Binding a mixed apolar and charged site on a DUF4878 domain-containing protein

This site on a DUF4878 domain-containing protein from Amycolatopsis mixes aromatic and aliphatic side chains with charged groups and backbone hydrogen-bonding partners, spread over helix, strand and loop. The chemical problem for a binder is to cover apolar surface without stripping water from polar groups that it cannot pair. The binder here is a 94-residue minibinder.

Target sequence: MKLTRRRLVLSGAVVLTVAWFGYLTTLVATEPDPGADSAEQLRGRLAAALNQRDAAGLADLLDYPQADRDGFARSYVEDLGAAGVHDVRVSLRGDLAVVEAELADGAPFTYALALQEKDGRWMAGFSPPVP

Starting binder sequence: EKEYEVKSDKYTLKMREDDDEVTLYFYKNGSDEPLLVMTYDKKEGIVIIHKNPPSEIKKDMAKFMKKNLPEILKKGGSGSLKPLLRFFSVIYSR

Computed backbone of the complex, before any changes:
């Protein structure tokens, strides 16, 4: 009789562990592939995510390791916000997504991200550089 | 082709310049894997971000830049490094 409480606690822990693992497996199995259907769709979605400081929307577009993708995207949009970056426009130039914006004081702020295409999916590239 | 380094106890900033571009690399000492890589394309006049650092080293990077900025400017010397330093100050100095 005294082991019944421990069996209930251990059984509950096992059930919670299995449920958590099943939930994670379902999330991984049903998670849509990152990226956009075309370079133009990537351009539009990237501009929207940066303007709205939408970390989840940005993360969906990154060629970045999945384990750190959400944390990276959140930090990225927070940094843009802290600098007062606004009026973000994105255009395509060859294999680059050119980001044009303004800082809080109205000064121009422009940079580019490499585009990556894999199996018809278009992403903003953050791959390690070639020296 | 020109190459410059600025080192501290924990980190190294490497700057490489040729006719077409200037590239800035930031390393933790002892590692061959850069934490940050960005390039200024001289012909297109644009900063390209190739690798973004982990968010947890951002304060260390900002501290490195503040401490070593005079040496970085002296060694870099040219206007071509300024676009990279400007981007750095906006995104990574906070």
């Amino acid at each position: 009789m005294k082991l019944t409480r421990r069996r209930l606690v251990l059984s509950g822990a096992v059930v919670l562990t299995v449920a958590w693992f099943g939930y994670l497996t379902t999330l991984v199995a049903t998670e849509p592939d990152p990226g956009a259907d075309s370079a133009e769709q990537l351009r539009g979605r990237l501009a929207a995510a940066l303007n709205q400081r939408d970390a989840a929307g940005l993360a969906d577009l990154l060629d970045y390791p999945q384990a750190d993708r959400d944390g990276f995207a959140r930090s990225y949009v927070e940094d843009l916000g802290a600098a007062g970056v606004h009026d973000v426009r994105v255009s395509l130039r060859g294999d680059l997504a050119v980001v044009e914006a303004e800082l809080a004081d109205g000064a121009p702020f422009t940079y580019a991200l490499a585009l990556q295409e894999k199996d018809g999916r278009w992403m903003a590239g953050f791959s390690p550089p070639v020296p | 082709e020109k190459e410059y380094e600025v080192k501290s106890d924990k980190y190294t900033l490497k700057m490489r310049e040729d006719d077409d571009e200037v590239t800035l690399y930031f390393y933790k000492n002892g590692s061959d894997e850069p934490l940050l890589v960005m390039t200024y394309d001289k012909k297109e006049g644009i900063v390209i971000i190739h690798k973004n650092p982990p968010s947890e080293i951002k304060k260390d990077m900002a501290k490195f830049m503040k401490k070593n900025l005079p040496e970085i400017l002296k060694k870099g010397g040219s206007g071509s490094l300024k676009p990279l330093l400007r981007f750095f100050s906006v995104i990574y100095s906070r």

All structures and binding outcomes are computed predictions, not laboratory measurements. Each mutant is made from the best design so far, and residues belong to the binder unless marked as the target's.

In the starting model, Val47 and Ile49 of strand 5 form backbone hydrogen bonds with target Ala112. Helix 2 lies against target Phe109 and Tyr111, while Glu44 and Lys58 form salt bridges with target Arg93 and Asp79, respectively.

Mutant 1. The serine 55 to histidine mutant is predicted to bind about as tightly as the starting design. Ser55, in helix 1, only grazes target Ser75, and histidine does little more, brushing target Gly71 as well. Glu56 also comes near the like-charged target Asp68. The larger side chain appears to add no useful packing, and the starting design is retained.

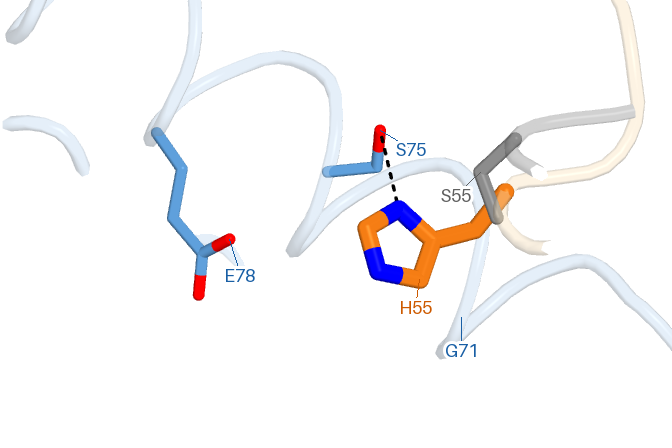
Serine 55 to histidine, with the old side chain in gray, the new one in orange, and target Gly71, Ser75 and Glu78 in blue. Only one of the repeated predictions is pictured each time, with dashes for its possible hydrogen bonds; the text goes by what most predictions agree on, which may be fewer bonds.

Mutant 2. With valine 37 to glycine and proline 53 to isoleucine, binding is expected to decrease. Val37, in strand 4, has no consistent target contact, and the loop residue Pro53 only skims target Phe72. The mutant cannot be placed reliably on the target. Both mutations free the backbone and may loosen the binder's fold, but their effects cannot be separated.

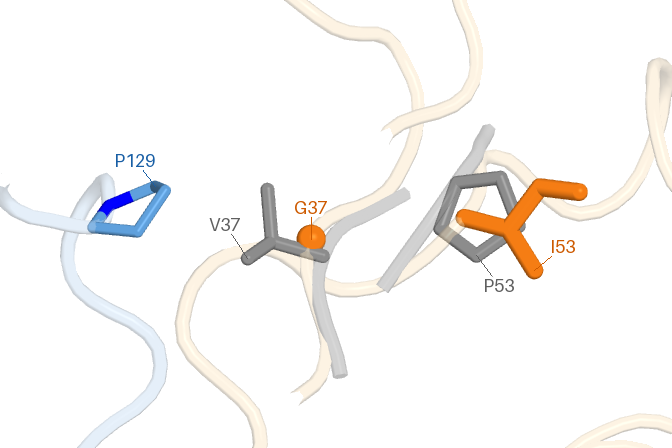
Proline 53 to isoleucine and valine 37 to glycine, overlaid on the earlier pose, with target Pro129.

Mutant 3. Relative to the starting design, isoleucine 91 to lysine is predicted to bind worse. Ile91, in helix 2, rests against target Phe109, and the mutant has no dependable binding position. A charged amine is plausibly a poor replacement for branched hydrocarbon on this apolar patch.

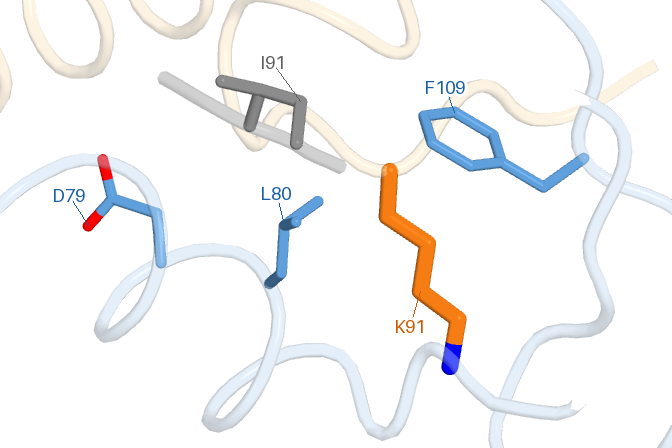
Isoleucine 91 to lysine, overlaid on the earlier pose, with target Asp79, Leu80 and Phe109.

Mutant 4. The arginine 86 to alanine mutant binds less tightly in the model. Arg86, in helix 2, donates a hydrogen bond to the backbone of target Pro108. Alanine has neither the reach nor the donor groups, and either loss could matter, but the modelled complex is too uncertain to show which.

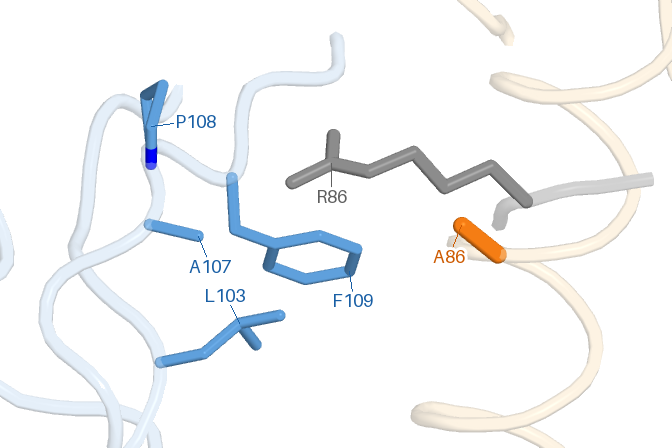
Arginine 86 to alanine, overlaid on the earlier pose, with target Leu103, Ala107, Pro108 and Phe109.

Mutant 5. With lysine 51 to phenylalanine, binding is expected to increase. Lys51, in strand 5, lies against target Pro128 and Pro129, whereas the ring covers target Phe126, Ser127 and Pro128. A flat, uncharged side chain probably suits this largely apolar loop better than a flexible, charged one. This mutant becomes the best design so far.

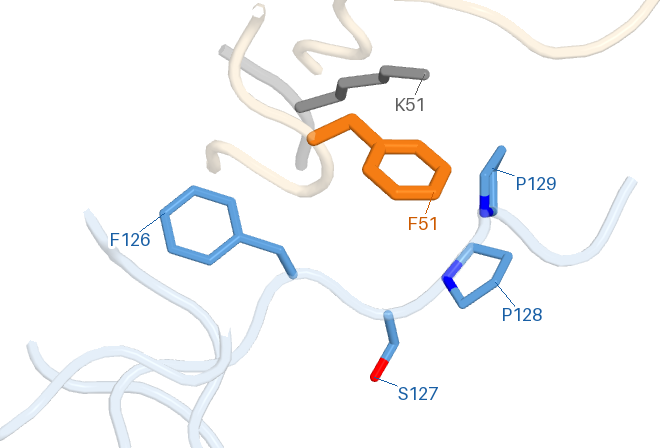
Lysine 51 to phenylalanine, with target Phe126, Ser127, Pro128 and Pro129.

Mutant 6. Relative to the best design so far, phenylalanine 87 to tyrosine is predicted to bind better. The ring, in helix 2, stays against target Phe109 and Tyr111, and the added hydroxyl forms a hydrogen bond with target Tyr76. That bond seems to outweigh a lost contact between Val90 and target Leu103. The mutation is carried forward.

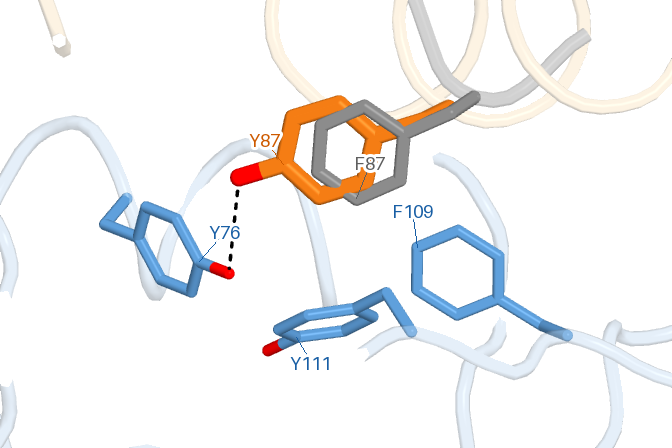
Phenylalanine 87 to tyrosine, with target Tyr76, Phe109 and Tyr111.

Mutant 7. The tyrosine 87 to leucine mutant is computed to bind far less tightly. Leucine still meets target Phe109 and Tyr111, but the hydrogen bond to target Tyr76 disappears. New hydrogen bonding from Ser55 to target Asp68 and packing of Ile91 against target Tyr111 do not compensate. Hydrophobicity alone appears insufficient among these aromatic residues, and Tyr87 stays.

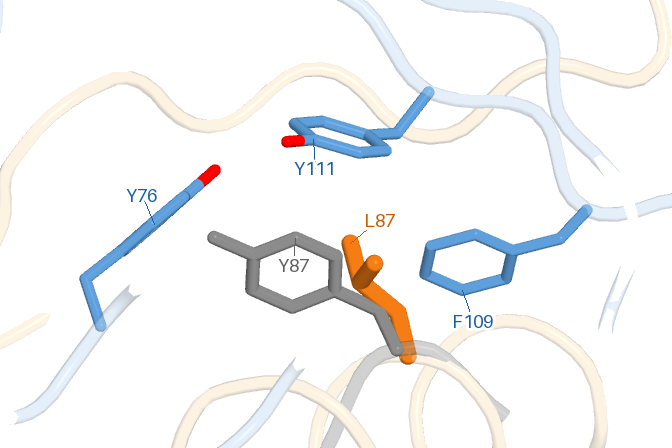
Tyrosine 87 to leucine, with target Tyr76, Phe109 and Tyr111.

Mutant 8. With valine 90 to lysine, binding is expected to fall sharply. Val90, in helix 2, sits against target Ala83 and Phe109, whereas lysine contacts target Leu103 and the binder shifts. Despite new packing elsewhere, Arg86 and Tyr87 lose their hydrogen bonds to target Pro108 and Tyr76. The long, charged side chain probably cannot fit this apolar patch without displacing the helix.

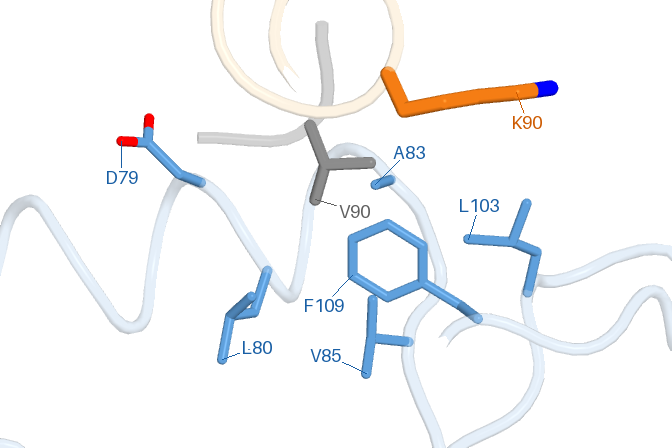
Valine 90 to lysine, with target Leu80, Ala83, Leu103 and Phe109 among the residues drawn.

Mutant 9. Relative to the best design so far, asparagine 52 to glycine is predicted to bind better. This loop position keeps its backbone hydrogen bond to target Tyr64, but gives up another to target Ser127 and its packing against target Phe72 and Phe126. Val37, Ile48 and Ile49 gain contacts with target Pro129, Ala112 and Phe126, respectively, while Ile49 leaves target Leu113 and Ile91 leaves target Tyr76. Glycine may let the neighbouring strand settle more favorably, and it is kept.

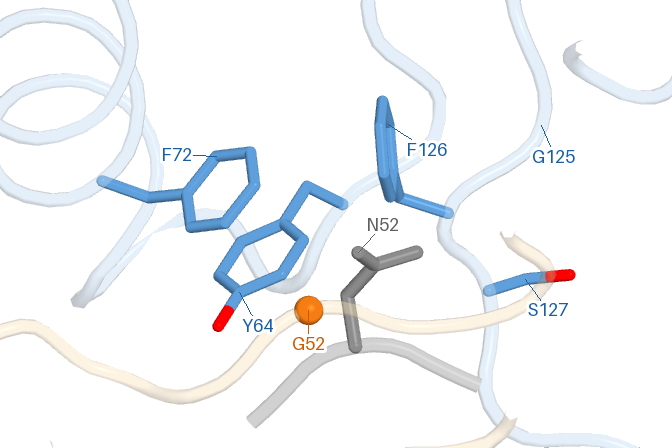
Asparagine 52 to glycine, with target Tyr64, Phe72, Gly125, Phe126 and Ser127.

Mutant 10. The valine 47 to proline mutant is predicted to bind less tightly. This strand 5 position retains its backbone hydrogen bond with target Ala112 and adds packing against target Tyr111, so the contacts do not explain the loss. Proline lacks an amide hydrogen and restricts backbone angles, which may strain the strand.

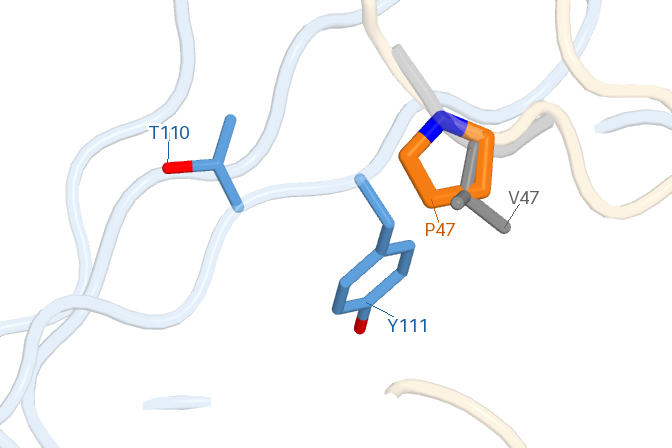
Valine 47 to proline, with target Thr110 and Tyr111.

Mutant 11. With histidine 50 to leucine, binding is expected to stay level. His50, in strand 5, lightly touches target Gly125, Phe126 and Ser127. Leucine meets target Pro129 and forms a backbone hydrogen bond with target Ser127, and Ile49 regains target Leu113. These added contacts bring no clear benefit, and His50 remains.

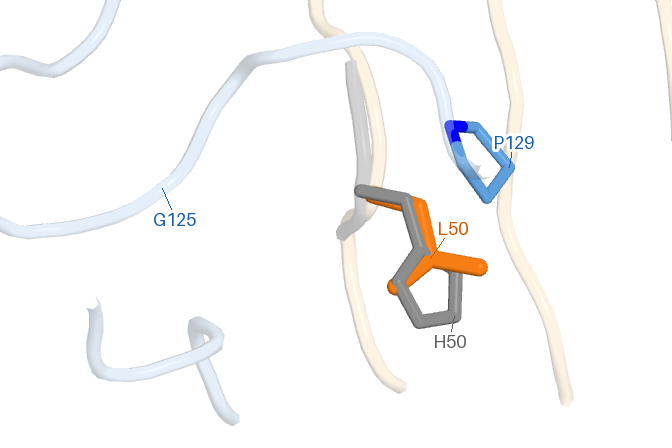
Histidine 50 to leucine, with target Gly125 and Pro129.

Mutant 12. Relative to the best design so far, isoleucine 46 to phenylalanine binds worse in the model. Ile46, in strand 5, fits against target Val98, Tyr111 and Ala112. The ring keeps only the last of these and reaches target Leu96 instead, while Arg94 loses target Ala83. This strand surface seems better matched to a compact, branched side chain.

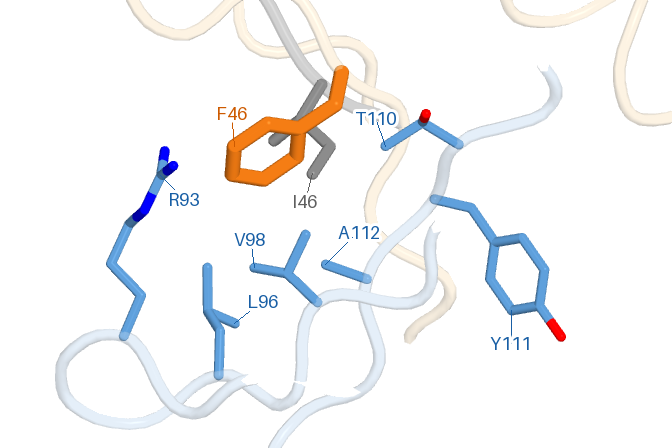
Isoleucine 46 to phenylalanine, with target residues including Leu96, Val98, Tyr111 and Ala112.

Mutant 13. The arginine 86 to tyrosine mutant is predicted to bind about as tightly as the best design so far. The hydrogen bond to target Pro108 gives way to glancing contact with target Leu103, Pro108 and Phe109. Given the earlier loss with alanine, a large side chain may be able to stand in for that bond. Arg86 is retained.

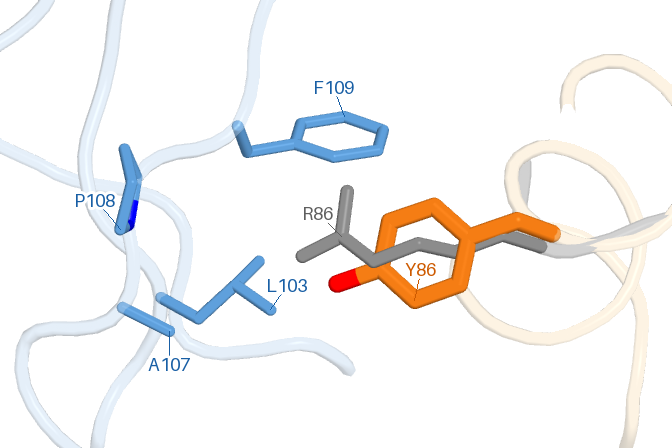
Arginine 86 to tyrosine, with target Leu103, Ala107, Pro108 and Phe109.

Mutant 14. With glycine 52 to phenylalanine, binding is expected to decrease. The ring lies among target Phe72, Tyr76 and Phe126, but the backbone hydrogen bond to target Tyr64 is lost. So are the contacts that Val37, Ile48 and Ile49 gain with glycine. As with asparagine, bulk here probably buys local packing at the expense of the neighbouring strands.

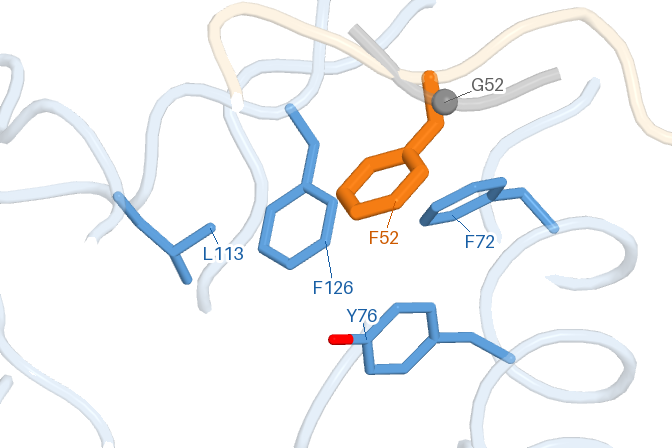
Glycine 52 to phenylalanine, with target Phe72, Tyr76, Leu113 and Phe126.

Mutant 15. Relative to the best design so far, glutamate 44 to glutamine is predicted to bind about the same. In that design the loop residue Glu44 makes only marginal contact with target Arg93, and glutamine forms a hydrogen bond to it. A negative charge therefore seems optional here, but Glu44 stays.

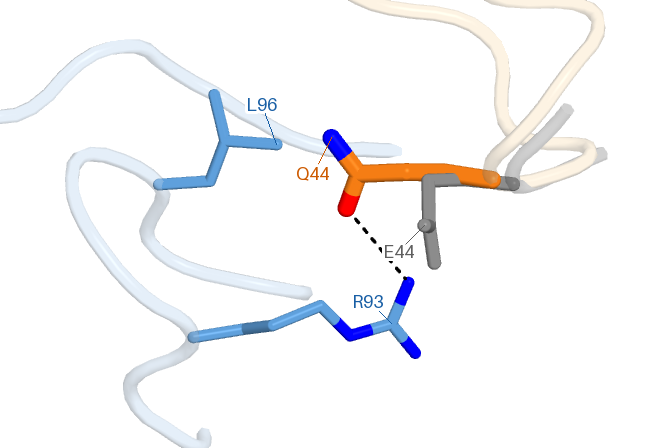
Glutamate 44 to glutamine, with target Arg93 and Leu96.

Mutant 16. The mutant combining isoleucine 46 to tryptophan and arginine 86 to methionine is computed to bind far less tightly. Tryptophan gains target Leu96 but loses target Tyr111, and Ile48 leaves target Ala112. Methionine trades the hydrogen bond to target Pro108 for packing against target Leu103 and Phe109. Crowding at position 46 would agree with mutant 12, although neither mutation is isolated here.

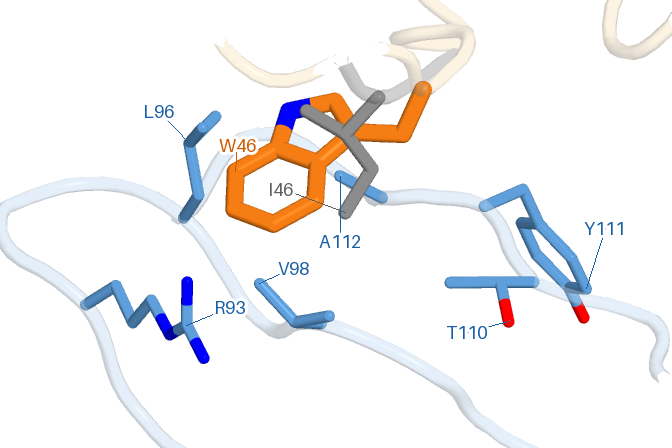
Isoleucine 46 to tryptophan, with target residues including Leu96, Val98, Tyr111 and Ala112.

Mutant 17. With proline 54 to isoleucine and serine 55 to proline, binding is expected to increase. The old residues, where the loop enters helix 1, hardly reach the target. Ile54 now rests against target Asp68, and Pro55 against target Gly71 and Ser75. Proline often suits the start of a helix, and its ring may fit the space over the target's glycine. The gain cannot be assigned to either mutation alone, and both are carried forward.

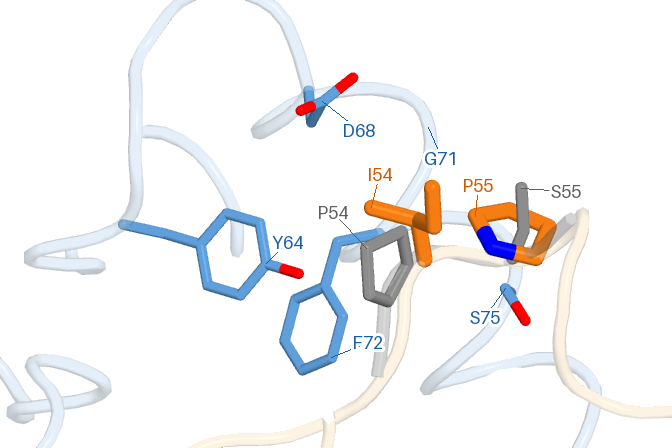
Serine 55 to proline and proline 54 to isoleucine, with target Tyr64, Asp68, Gly71, Phe72 and Ser75.

Mutant 18. Relative to the best design so far, histidine 50 to leucine with valine 90 to tryptophan is predicted to bind far worse. Beforehand, His50 contacts target Pro129, and Val90 contacts target Leu103 and Phe109. The mutant yields no trustworthy complex. Because Leu50 alone is neutral in an earlier design, the bulk of tryptophan is the likelier cause, though this is unproven.

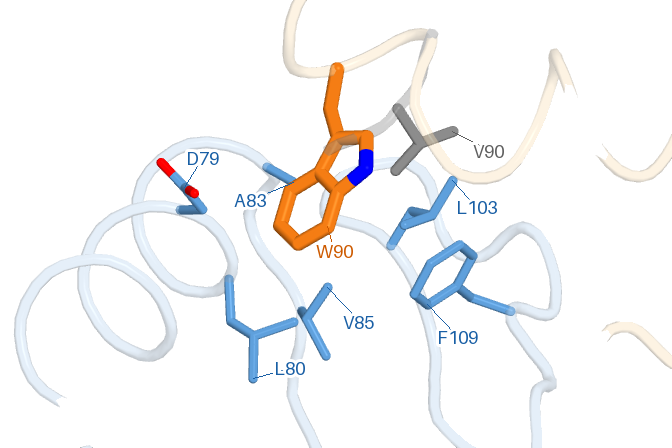
Valine 90 to tryptophan, overlaid on the earlier pose, with target residues including Ala83, Leu103 and Phe109.

Mutant 19. The proline 55 to leucine mutant is predicted to bind far less tightly. Leucine keeps target Gly71 but exchanges target Ser75 for target Phe72. Among other changes, Phe51 loses target Pro65 and Phe126, and Ile48 loses target Ala112. These wider effects suggest that proline helps hold the preceding loop and strand in place, and Pro55 is retained.

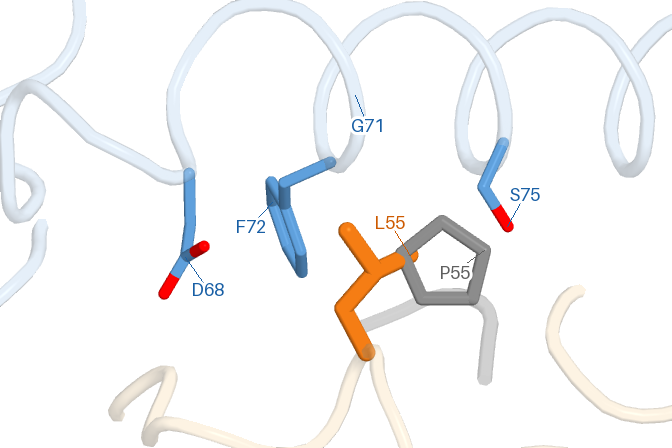
Proline 55 to leucine, with target Asp68, Gly71, Phe72 and Ser75.

The best design overall is mutant 17, which has a confidently modelled interface and is predicted to bind far better than the start. It carries lysine 51 to phenylalanine, asparagine 52 to glycine, proline 54 to isoleucine, serine 55 to proline and phenylalanine 87 to tyrosine.

Final binder sequence: EKEYEVKSDKYTLKMREDDDEVTLYFYKNGSDEPLLVMTYDKKEGIVIIHFGPIPEIKKDMAKFMKKNLPEILKKGGSGSLKPLLRYFSVIYSR

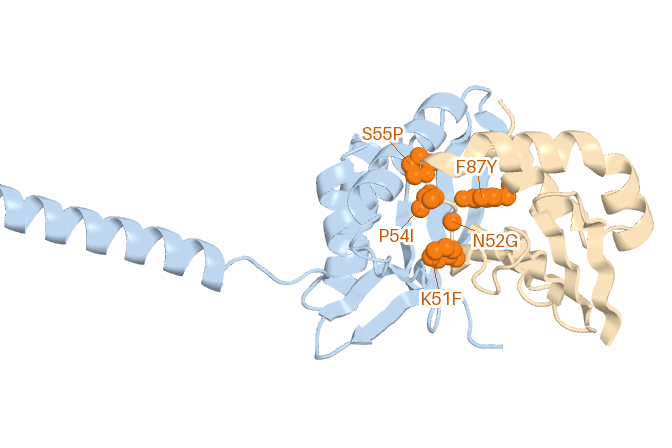
The final complex, with the target in pale blue, the binder in pale orange and the side chains that differ from the start as orange spheres.

The predictions favor a binder whose strand pairs with the backbone of target Ala112 through positions 47 and 49, with a branched aliphatic residue at 46 and an aromatic ring at 51 against the target loop around Phe126. In the following turn they favor glycine at 52, then isoleucine and proline together at 54 and 55 against target Asp68, Gly71 and Ser75.

On helix 2, they favor tyrosine at 87 and compact apolar residues at 90 and 91 around target Phe109. Tyrosine can hydrogen bond with target Tyr76, although the final model shows only its ring packing. Lys58 and Glu44 pair with target Asp79 and Arg93, and there is room for glutamine at 44, leucine at 50 or tyrosine at 86.

The predictions disfavor lysine at 90 or 91, aromatic bulk at 46 or 52 and probably at 90, proline at 47, alanine at 86, and leucine at 55 or 87. Across the site, they favor side chains that fit without disturbing the contacts of their neighbours.